# Sequence changes in a minibinder against PhaE

The target was poly(3-hydroxyalkanoate) polymerase subunit PhaE from Nitrososphaerota.

Target sequence: MSGKPVALSSVGPMRNYANDLKKVVTEVIDSYDDMVEFNQRLAEYYKQLSETWVDAQKKVDAKSPSIPQDVENIEAYKRVWIDIFENDFTGLFDSEKFAQNYGKMVSAELELTKHWENILNVMLQAMKLPTRKEIDEVYKEMHELRRRVSKLEKKENEKNAA

Starting binder sequence: MSIKLMIKADKILIILFEVAKKEYGDGDDDDDEEFSSLIKLAEKEIELNDKLIEILENGDVDSEKAEEILKKLASNNAELIVAMRKIFFKR

Structure prediction before any mutation:
């Protein structure tokens, strides 16, 4: 017995493993530009949020250099804080700069999700596991089969009673 | 959301590479080293993405540390893709 046991390796789901692995690798390689784009846009997204936060806090500090200790002035400080932060973040979210970066980030995320779905589908097919659609079709066929079996059993009972 | 999906993809890649390493166990040491290198690169990407998630979930984004991790991720991704092309498509 000079070779490895061939019977198990030549039969079953592992027969096409190399081809399925290549399909997964191809999807990862094809997603590379989308991964880079998403990472760049994510970093820019957090930079825009951080800069807006810092700038808003500077505006608050310019109007209220110290945080008041009494209740009435603390409530006025809170209202100044909320008004400035709401205005600045609304300005950010409405800006073309934010919309362009956010749109590119979401587009890259959607493309990455498509690659992930393709990878998952290759893996499910390679393991001979049913997809959600195939499970739904089997469920529908099982319901129809149960109806047919019920009808046949009823006919058989009527036949025997005669 | 996308970061956790990339971690799941890396975990799947590690499983696939381990199985491929066993299936090519016909004594070619160069193939074993190449698959071991791919596994190490995928493990490194998981480690880097876990650190990035930790920074982002803490709500206090350290922009310098996040940029460092993103640079390491870009370098690791490029290395992984070059290695995968070499192993699966240029032989």
């Amino acid at each position: 017995m000079s070779g490895k046991p061939v019977a198990l390796s030549s039969v079953g789901p592992m027969r096409n493993y190399a081809n399925d692995l290549k399909k997964v690798v191809t999807e990862v390689i094809d997603s590379y530009d989308d991964m880079v784009e998403f990472n760049q846009r994510l970093a820019e997204y957090y930079k825009q949020l951080s800069e807006t936060w810092v700038d808003a806090q500077k505006k608050v500090d310019a109007k209220s250099p110290s945080i008041p200790q009494d209740v009435e002035n603390i409530e006025a400080y809170k209202r100044v804080w909320i008004d400035i932060f709401e205005n600045d973040f609304t300005g950010l979210f409405d800006s073309e700069k934010f919309a362009q970066n956010y749109g590119k980030m979401v587009s890259a995320e959607l493309e990455l999700t498509k690659h992930w779905e393709n990878i998952l589908n290759v893996m499910l097919q390679a393991m001979k596991l049913p997809t959600r659609k195939e499970i739904d079709e089997v469920y529908k066929e099982m319901h129809e089969l149960r109806r047919r079996v019920s009808k046949l059993e009823k006919k058989e009972n009527e036949k025997n009673a005669a | 959301m996308s970061i956790k999906l990339m971690i799941k993809a890396d975990k799947i890649l590690i499983i696939l590479f381990e199985v491929a390493k066993k299936e090519y166990g016909d004594g070619d040491d160069d193939d074993d080293e190449e698959f071991s290198s791919l596994i190490k690169l995928a493990e490194k990407e998981i480690e880097l993405n876990d650190k990035l998630i930790e920074i982002l979930e803490n709500g206090d984004v350290d922009s310098e540390k996040a940029e460092e991790i993103l640079k390491k991720l870009a370098s690791n991704n490029a290395e992984l893709i070059v290695a995968m092309r070499k192993i699966f498509f240029k032989r």

All structures and binding effects described here were computed, so however plausible, they remain predictions and not measurements.

## Trial 1: I81V

I81V left predicted binding unchanged relative to the starting design, which served as the baseline. Valine shortened this side chain in the binder's third helix by one carbon. Neither version could be placed reliably on the target, so there were no contacts to compare.

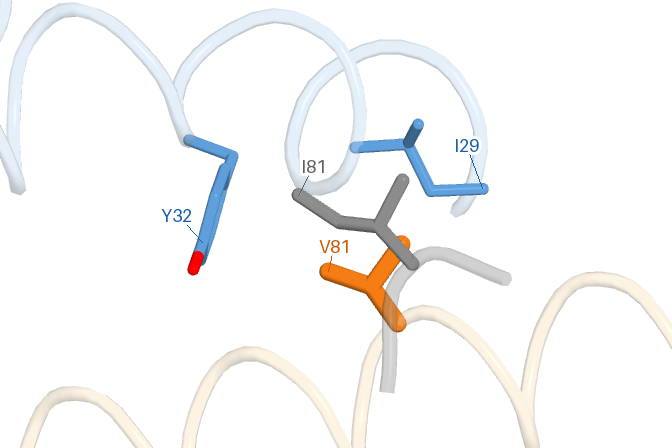
I81V near target Ile29 and Tyr32, with the old side chain in gray, the new one in orange and target residues in blue. In every panel, a dashed line is a polar contact in that particular model; the text goes by what most predictions agree on, which may be fewer bonds.

## Trial 2: I81M

With I81M, the binder was about as likely to bind as the baseline, by the model. The flexible methionine did settle against target Val28, Ile29 and Tyr32, a greasy patch suited to its chemistry. This brought no predicted advantage, and Ile81 stayed.

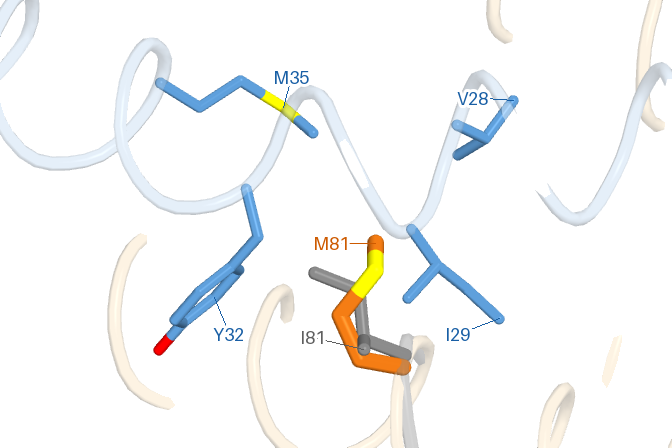
I81M with target Val28, Ile29, Tyr32 and Met35.

## Trial 3: E23S

E23S performed on a par with the baseline in silico. Trading a negative charge for a small hydroxyl side chain in the binder's first helix left the docking uncertain.

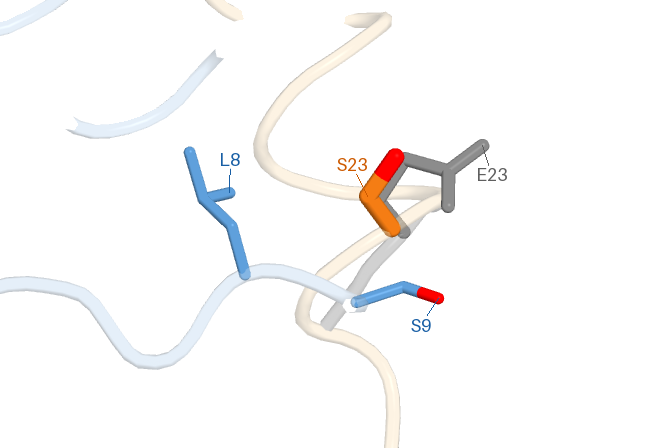
E23S with target Leu8 and Ser9.

## Trial 4: F17M + F89L

Predicted binding was unchanged by F17M + F89L, and neither change was kept. Both replaced an aromatic ring with a nonaromatic hydrophobic side chain. Met17, in the binder's first helix, found no lasting partner, while Leu89, in the third, rested against target Lys22, Val25 and Ile29.

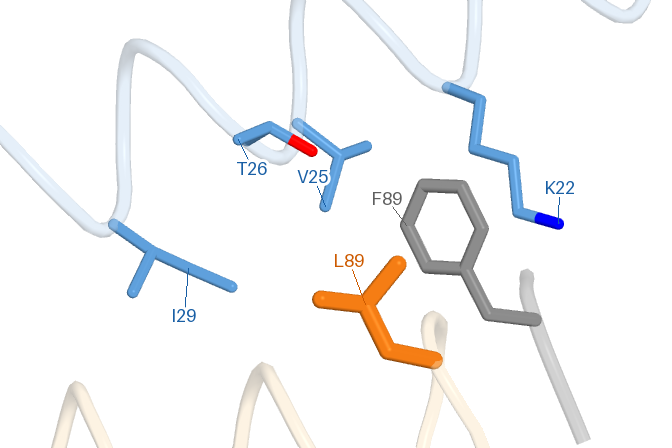
F89L with target Lys22, Val25, Thr26 and Ile29.

## Trial 5: Y24H

Y24H was predicted neither to strengthen nor to weaken binding. Histidine put a smaller, more polar ring in the binder's first helix, but the complex remained poorly defined.

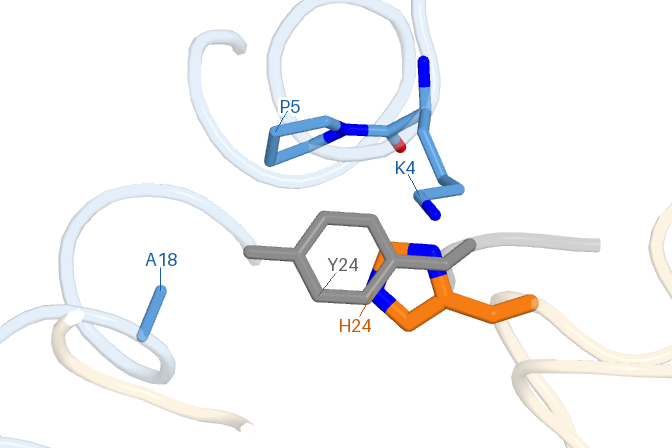
Y24H with target Lys4, Pro5 and Ala18.

## Trial 6: L5V

L5V roughly matched the baseline in silico. The shorter, branched valine kept this position early in the binder's first helix hydrophobic, and no dependable binding arrangement emerged.

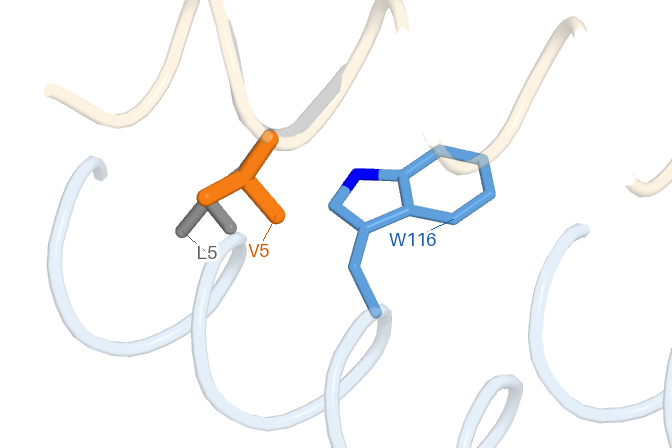
L5V with target Trp116.

## Trial 7: F88A

F88A reduced predicted binding and was dropped. Alanine removed a large aromatic surface near the end of the binder's third helix. That ring may have been useful for packing, though neither design docked clearly enough to show it.

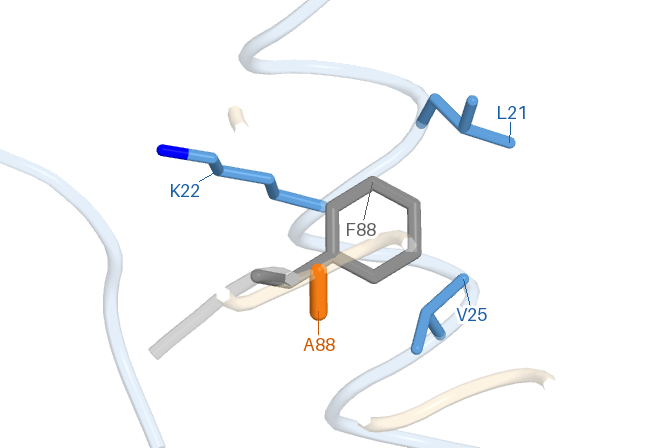
F88A with target Leu21, Lys22 and Val25.

## Trial 8: V19Q

The model found V19Q no more or less likely to bind. Glutamine offered hydrogen bonding where the binder's first helix had carried a small hydrophobic group, but the binder's placement stayed unresolved.

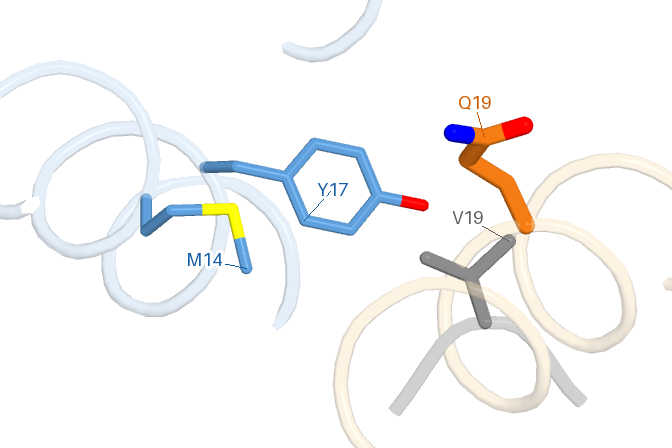
V19Q with target Met14 and Tyr17.

## Trial 9: K51Q

K51Q made no appreciable difference to predicted binding. It removed a positive charge from the binder's second helix, and the new glutamine did not consistently touch the target.

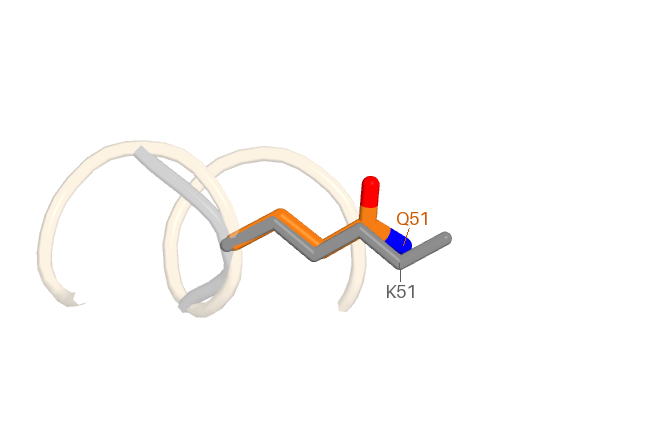
K51Q, with no target residue near enough to draw.

## Trial 10: F88Q

F88Q underperformed the baseline in silico. Again there was no trustworthy complex to inspect. Since both small alanine and longer, polar glutamine fell short, binder position 88 appeared to need hydrophobic bulk, and Phe88 was retained.

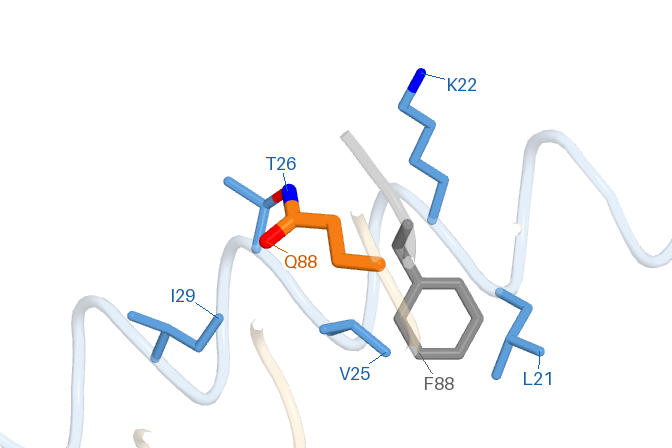
F88Q with target Leu21, Lys22, Val25, Thr26 and Ile29.

## Trial 11: L5S

After L5S, predicted binding was unchanged. A small polar residue at binder position 5 resolved the docking no better than valine had, and the starting design remained the baseline.

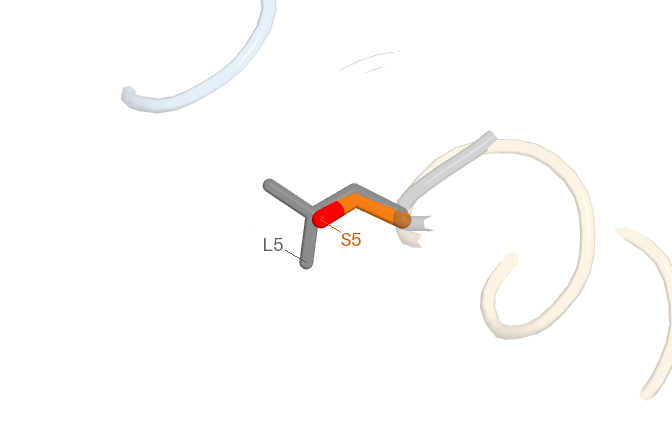
L5S, with no target residue within drawing range.

## Trial 12: N77Q

N77Q was predicted to strengthen binding greatly and became the new baseline. Where the asparagine version had lacked a reliable placement, Gln77 in the binder's third helix lay against target Met35 and hydrogen-bonded to target Asn39.

Glutamine carries the same amide as asparagine on a chain one methylene longer. That extra reach probably let the amide meet Asn39 while the carbon stem covered Met35.

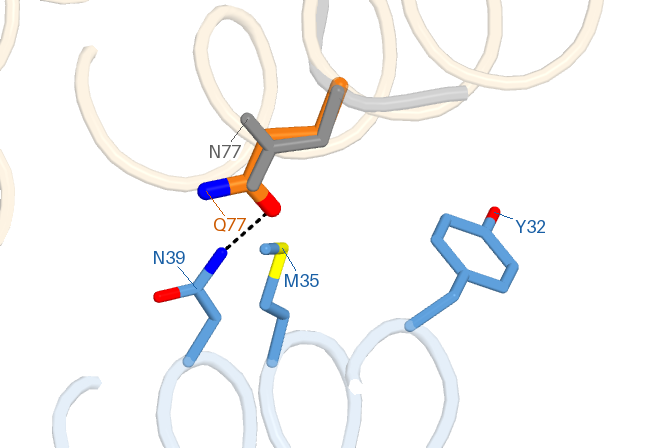
N77Q with target Tyr32, Met35 and Asn39.

## Trial 13: L70H

L70H left predicted binding unchanged and was not adopted. Leu70, in the binder's third helix, had packed against target Asn39, Leu42 and Ala43. Histidine kept the latter two and hydrogen-bonded to Asn39, including through backbone atoms.

Elsewhere, binder Ile3, Leu13 and Asp60 gained contacts with target Leu42, Val28 and Tyr46, respectively. However, binder Gln77 lost its hydrogen bond to Asn39, and binder Ser63 lost its bond to target Ser50. The gains and losses may have cancelled.

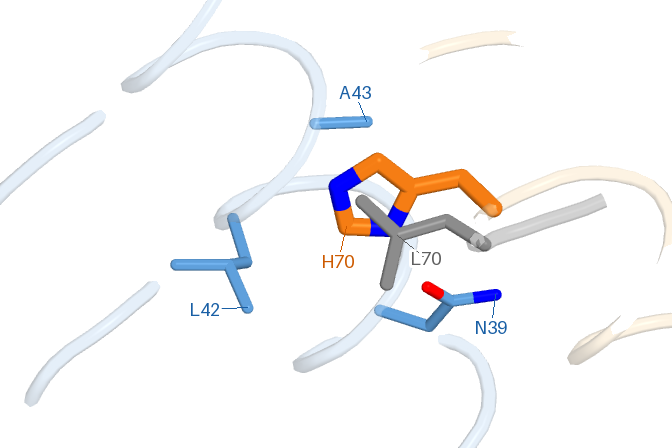
L70H with target Asn39, Leu42 and Ala43.

## Trial 14: M84F + R85I

M84F + R85I made the binder far less likely to bind, by the model, and the pair was discarded. In the binder's third helix, Met84 had nestled against target Val25, Val28 and Ile29, with Arg85 also touching Ile29. The variant no longer docked convincingly.

A rigid ring may have fitted poorly where methionine could flex, or isoleucine may have lacked arginine's reach. Neither change was tested alone, but added hydrophobicity was evidently not enough.

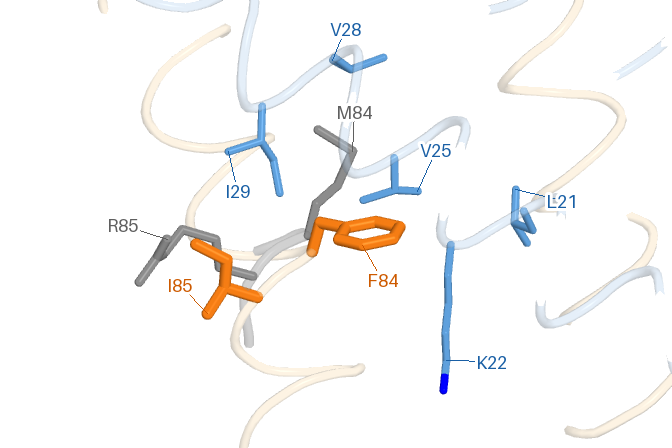
M84F + R85I with target Leu21, Lys22, Val25, Val28 and Ile29.

## Trial 15: A74S

Predicted binding improved with A74S, which was carried forward. Ala74, in the binder's third helix, had only grazed target Asn39, whereas serine hydrogen-bonded to it. Sitting roughly one turn from binder Gln77, the hydroxyl probably helped by giving that amide another partner with little added bulk.

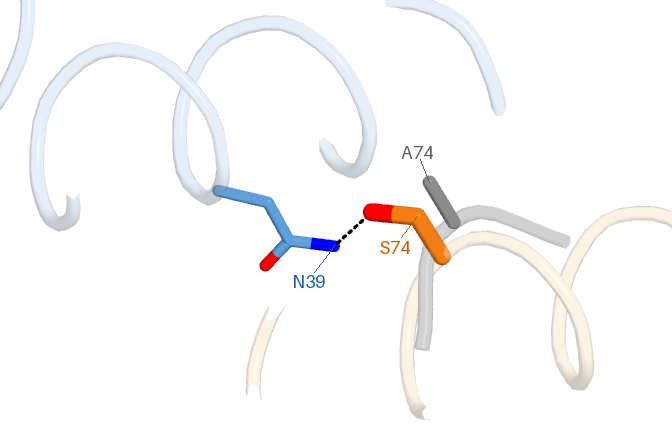
A74S with target Asn39.

## Trial 16: L5Q + N58S

L5Q + N58S outperformed the baseline in silico, and both changes joined it. Binder Leu5 had packed against target Thr113 and Trp116. Glutamine still leaned on the tryptophan and added a hydrogen bond to the threonine. Binder loop position 58 had no persistent target contact before or after.

Packing also shifted: binder Val61 met target Tyr46 and binder Glu67 met target Ala43, while binder Leu52 left target Leu42, and binder Ile55 and Ala66 left Tyr46. The new hydrogen bond was a plausible contributor, but so was an indirect effect of the loop change.

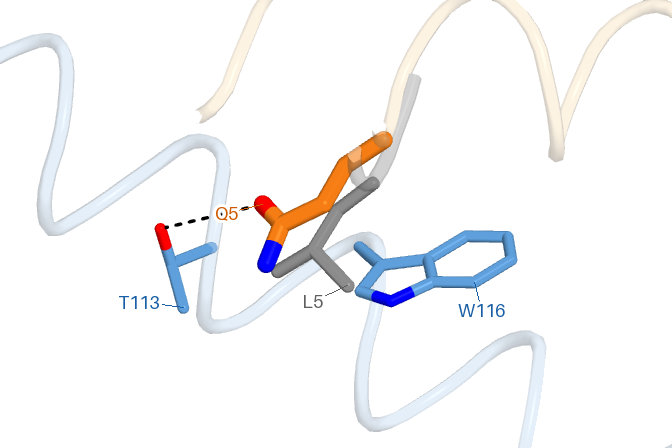
L5Q with target Thr113 and Trp116.

## Trial 17: L70H + K90G

L70H + K90G was predicted to weaken binding, so the baseline stood. Binder His70 kept leucine's packing on target Asn39, Leu42 and Ala43 and again added hydrogen bonding to Asn39. Near the binder's C terminus, Gly90 brushed target Gly3 and Pro5, where lysine had made no stable contact.

Binder Phe17 gained target Val25, but the Val61 and Glu67 contacts from trial 16 disappeared, as did the bond from binder Ser63 to target Ser50. L70H had been neutral on an earlier baseline, so the decline could reflect glycine's flexibility, the altered surroundings of histidine, or both.

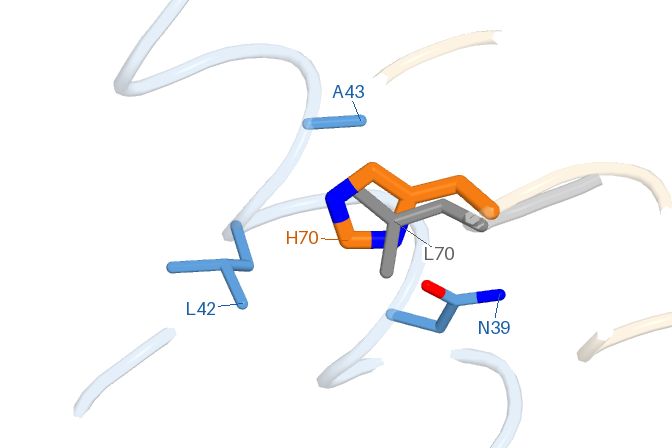
L70H with target Asn39, Leu42 and Ala43.

## Trial 18: M6E + L16V

M6E + L16V sharply reduced predicted binding and was rejected. In the binder's first helix, Leu16 had packed among target Tyr17, Leu21, Val24 and Met123, with a backbone hydrogen bond to Tyr17. Valine kept only Val24. Binder Met6 had skimmed target Met35 and Leu112, while glutamate pressed against Met35.

The binder shifted, gaining contacts with target Tyr32 and Ile119, but binder Phe17, Ser63 and Glu67 lost their hold on target Leu21, Ser50 and Ala43, respectively. An underfilled hydrophobic pocket, a charge beside methionine, or both could explain the loss.

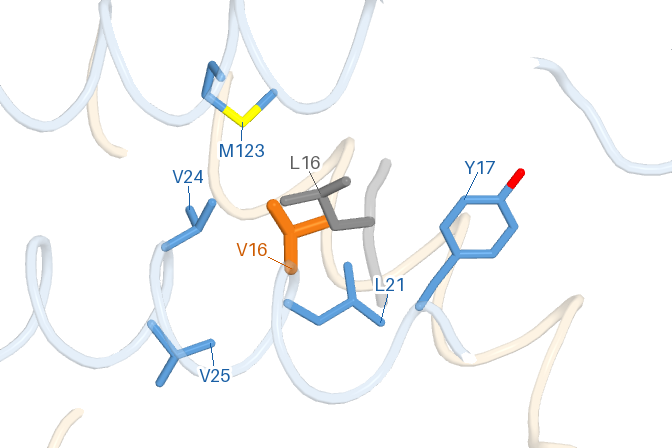
L16V with target Tyr17, Leu21, Val24, Val25 and Met123.

## What the predictions favor against PhaE

The best design came from trial 16 and carried L5Q + N58S + A74S + N77Q. It far outperformed the start in silico, with a confidently modelled interface.

Final binder sequence: MSIKQMIKADKILIILFEVAKKEYGDGDDDDDEEFSSLIKLAEKEIELNDKLIEILESGDVDSEKAEEILKKLSSNQAELIVAMRKIFFKR

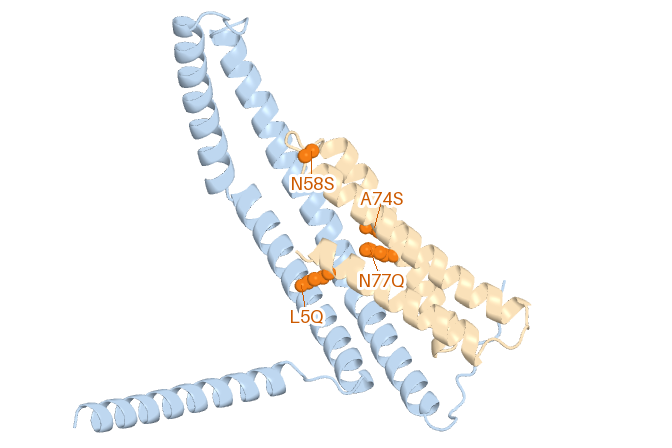
The final complex, with the target in pale blue, the binder in pale orange and side chains differing from the start as orange spheres.

The predictions favored well-placed, neutral polar groups around target Asn39: a long amide at binder position 77 and a small hydroxyl at 74. These were the only individually isolated improvements. Leucine sufficed at binder position 70, where histidine's hydrogen bonding brought no predicted gain.

Farther along the binder's third helix, the model favored hydrophobic packing. Ile81 and Met84 covered the target patch around Val28 and Ile29, while Phe88 lay on target Leu21 and Val25, consistent with the predicted cost of replacing its ring.

In the binder's first helix, Leu16 filled the pocket by target Tyr17, Leu21, Val24 and Met123, and Gln5, Lys8, Ala9 and Ile12 lined target Trp116. A long polar side chain appeared to suit position 5, reaching target Thr113, although it improved the prediction only in a pair. At the other end of the third helix, binder Ser63 bonded to target Ser50 and joined binder Leu56 and Val61 against target Tyr46.

The predictions argued against small or polar replacements for binder Phe88, and against the pairs M84F + R85I, M6E + L16V and L70H + K90G. They favored adding hydrogen bonds where existing packing and polar contacts could largely be preserved.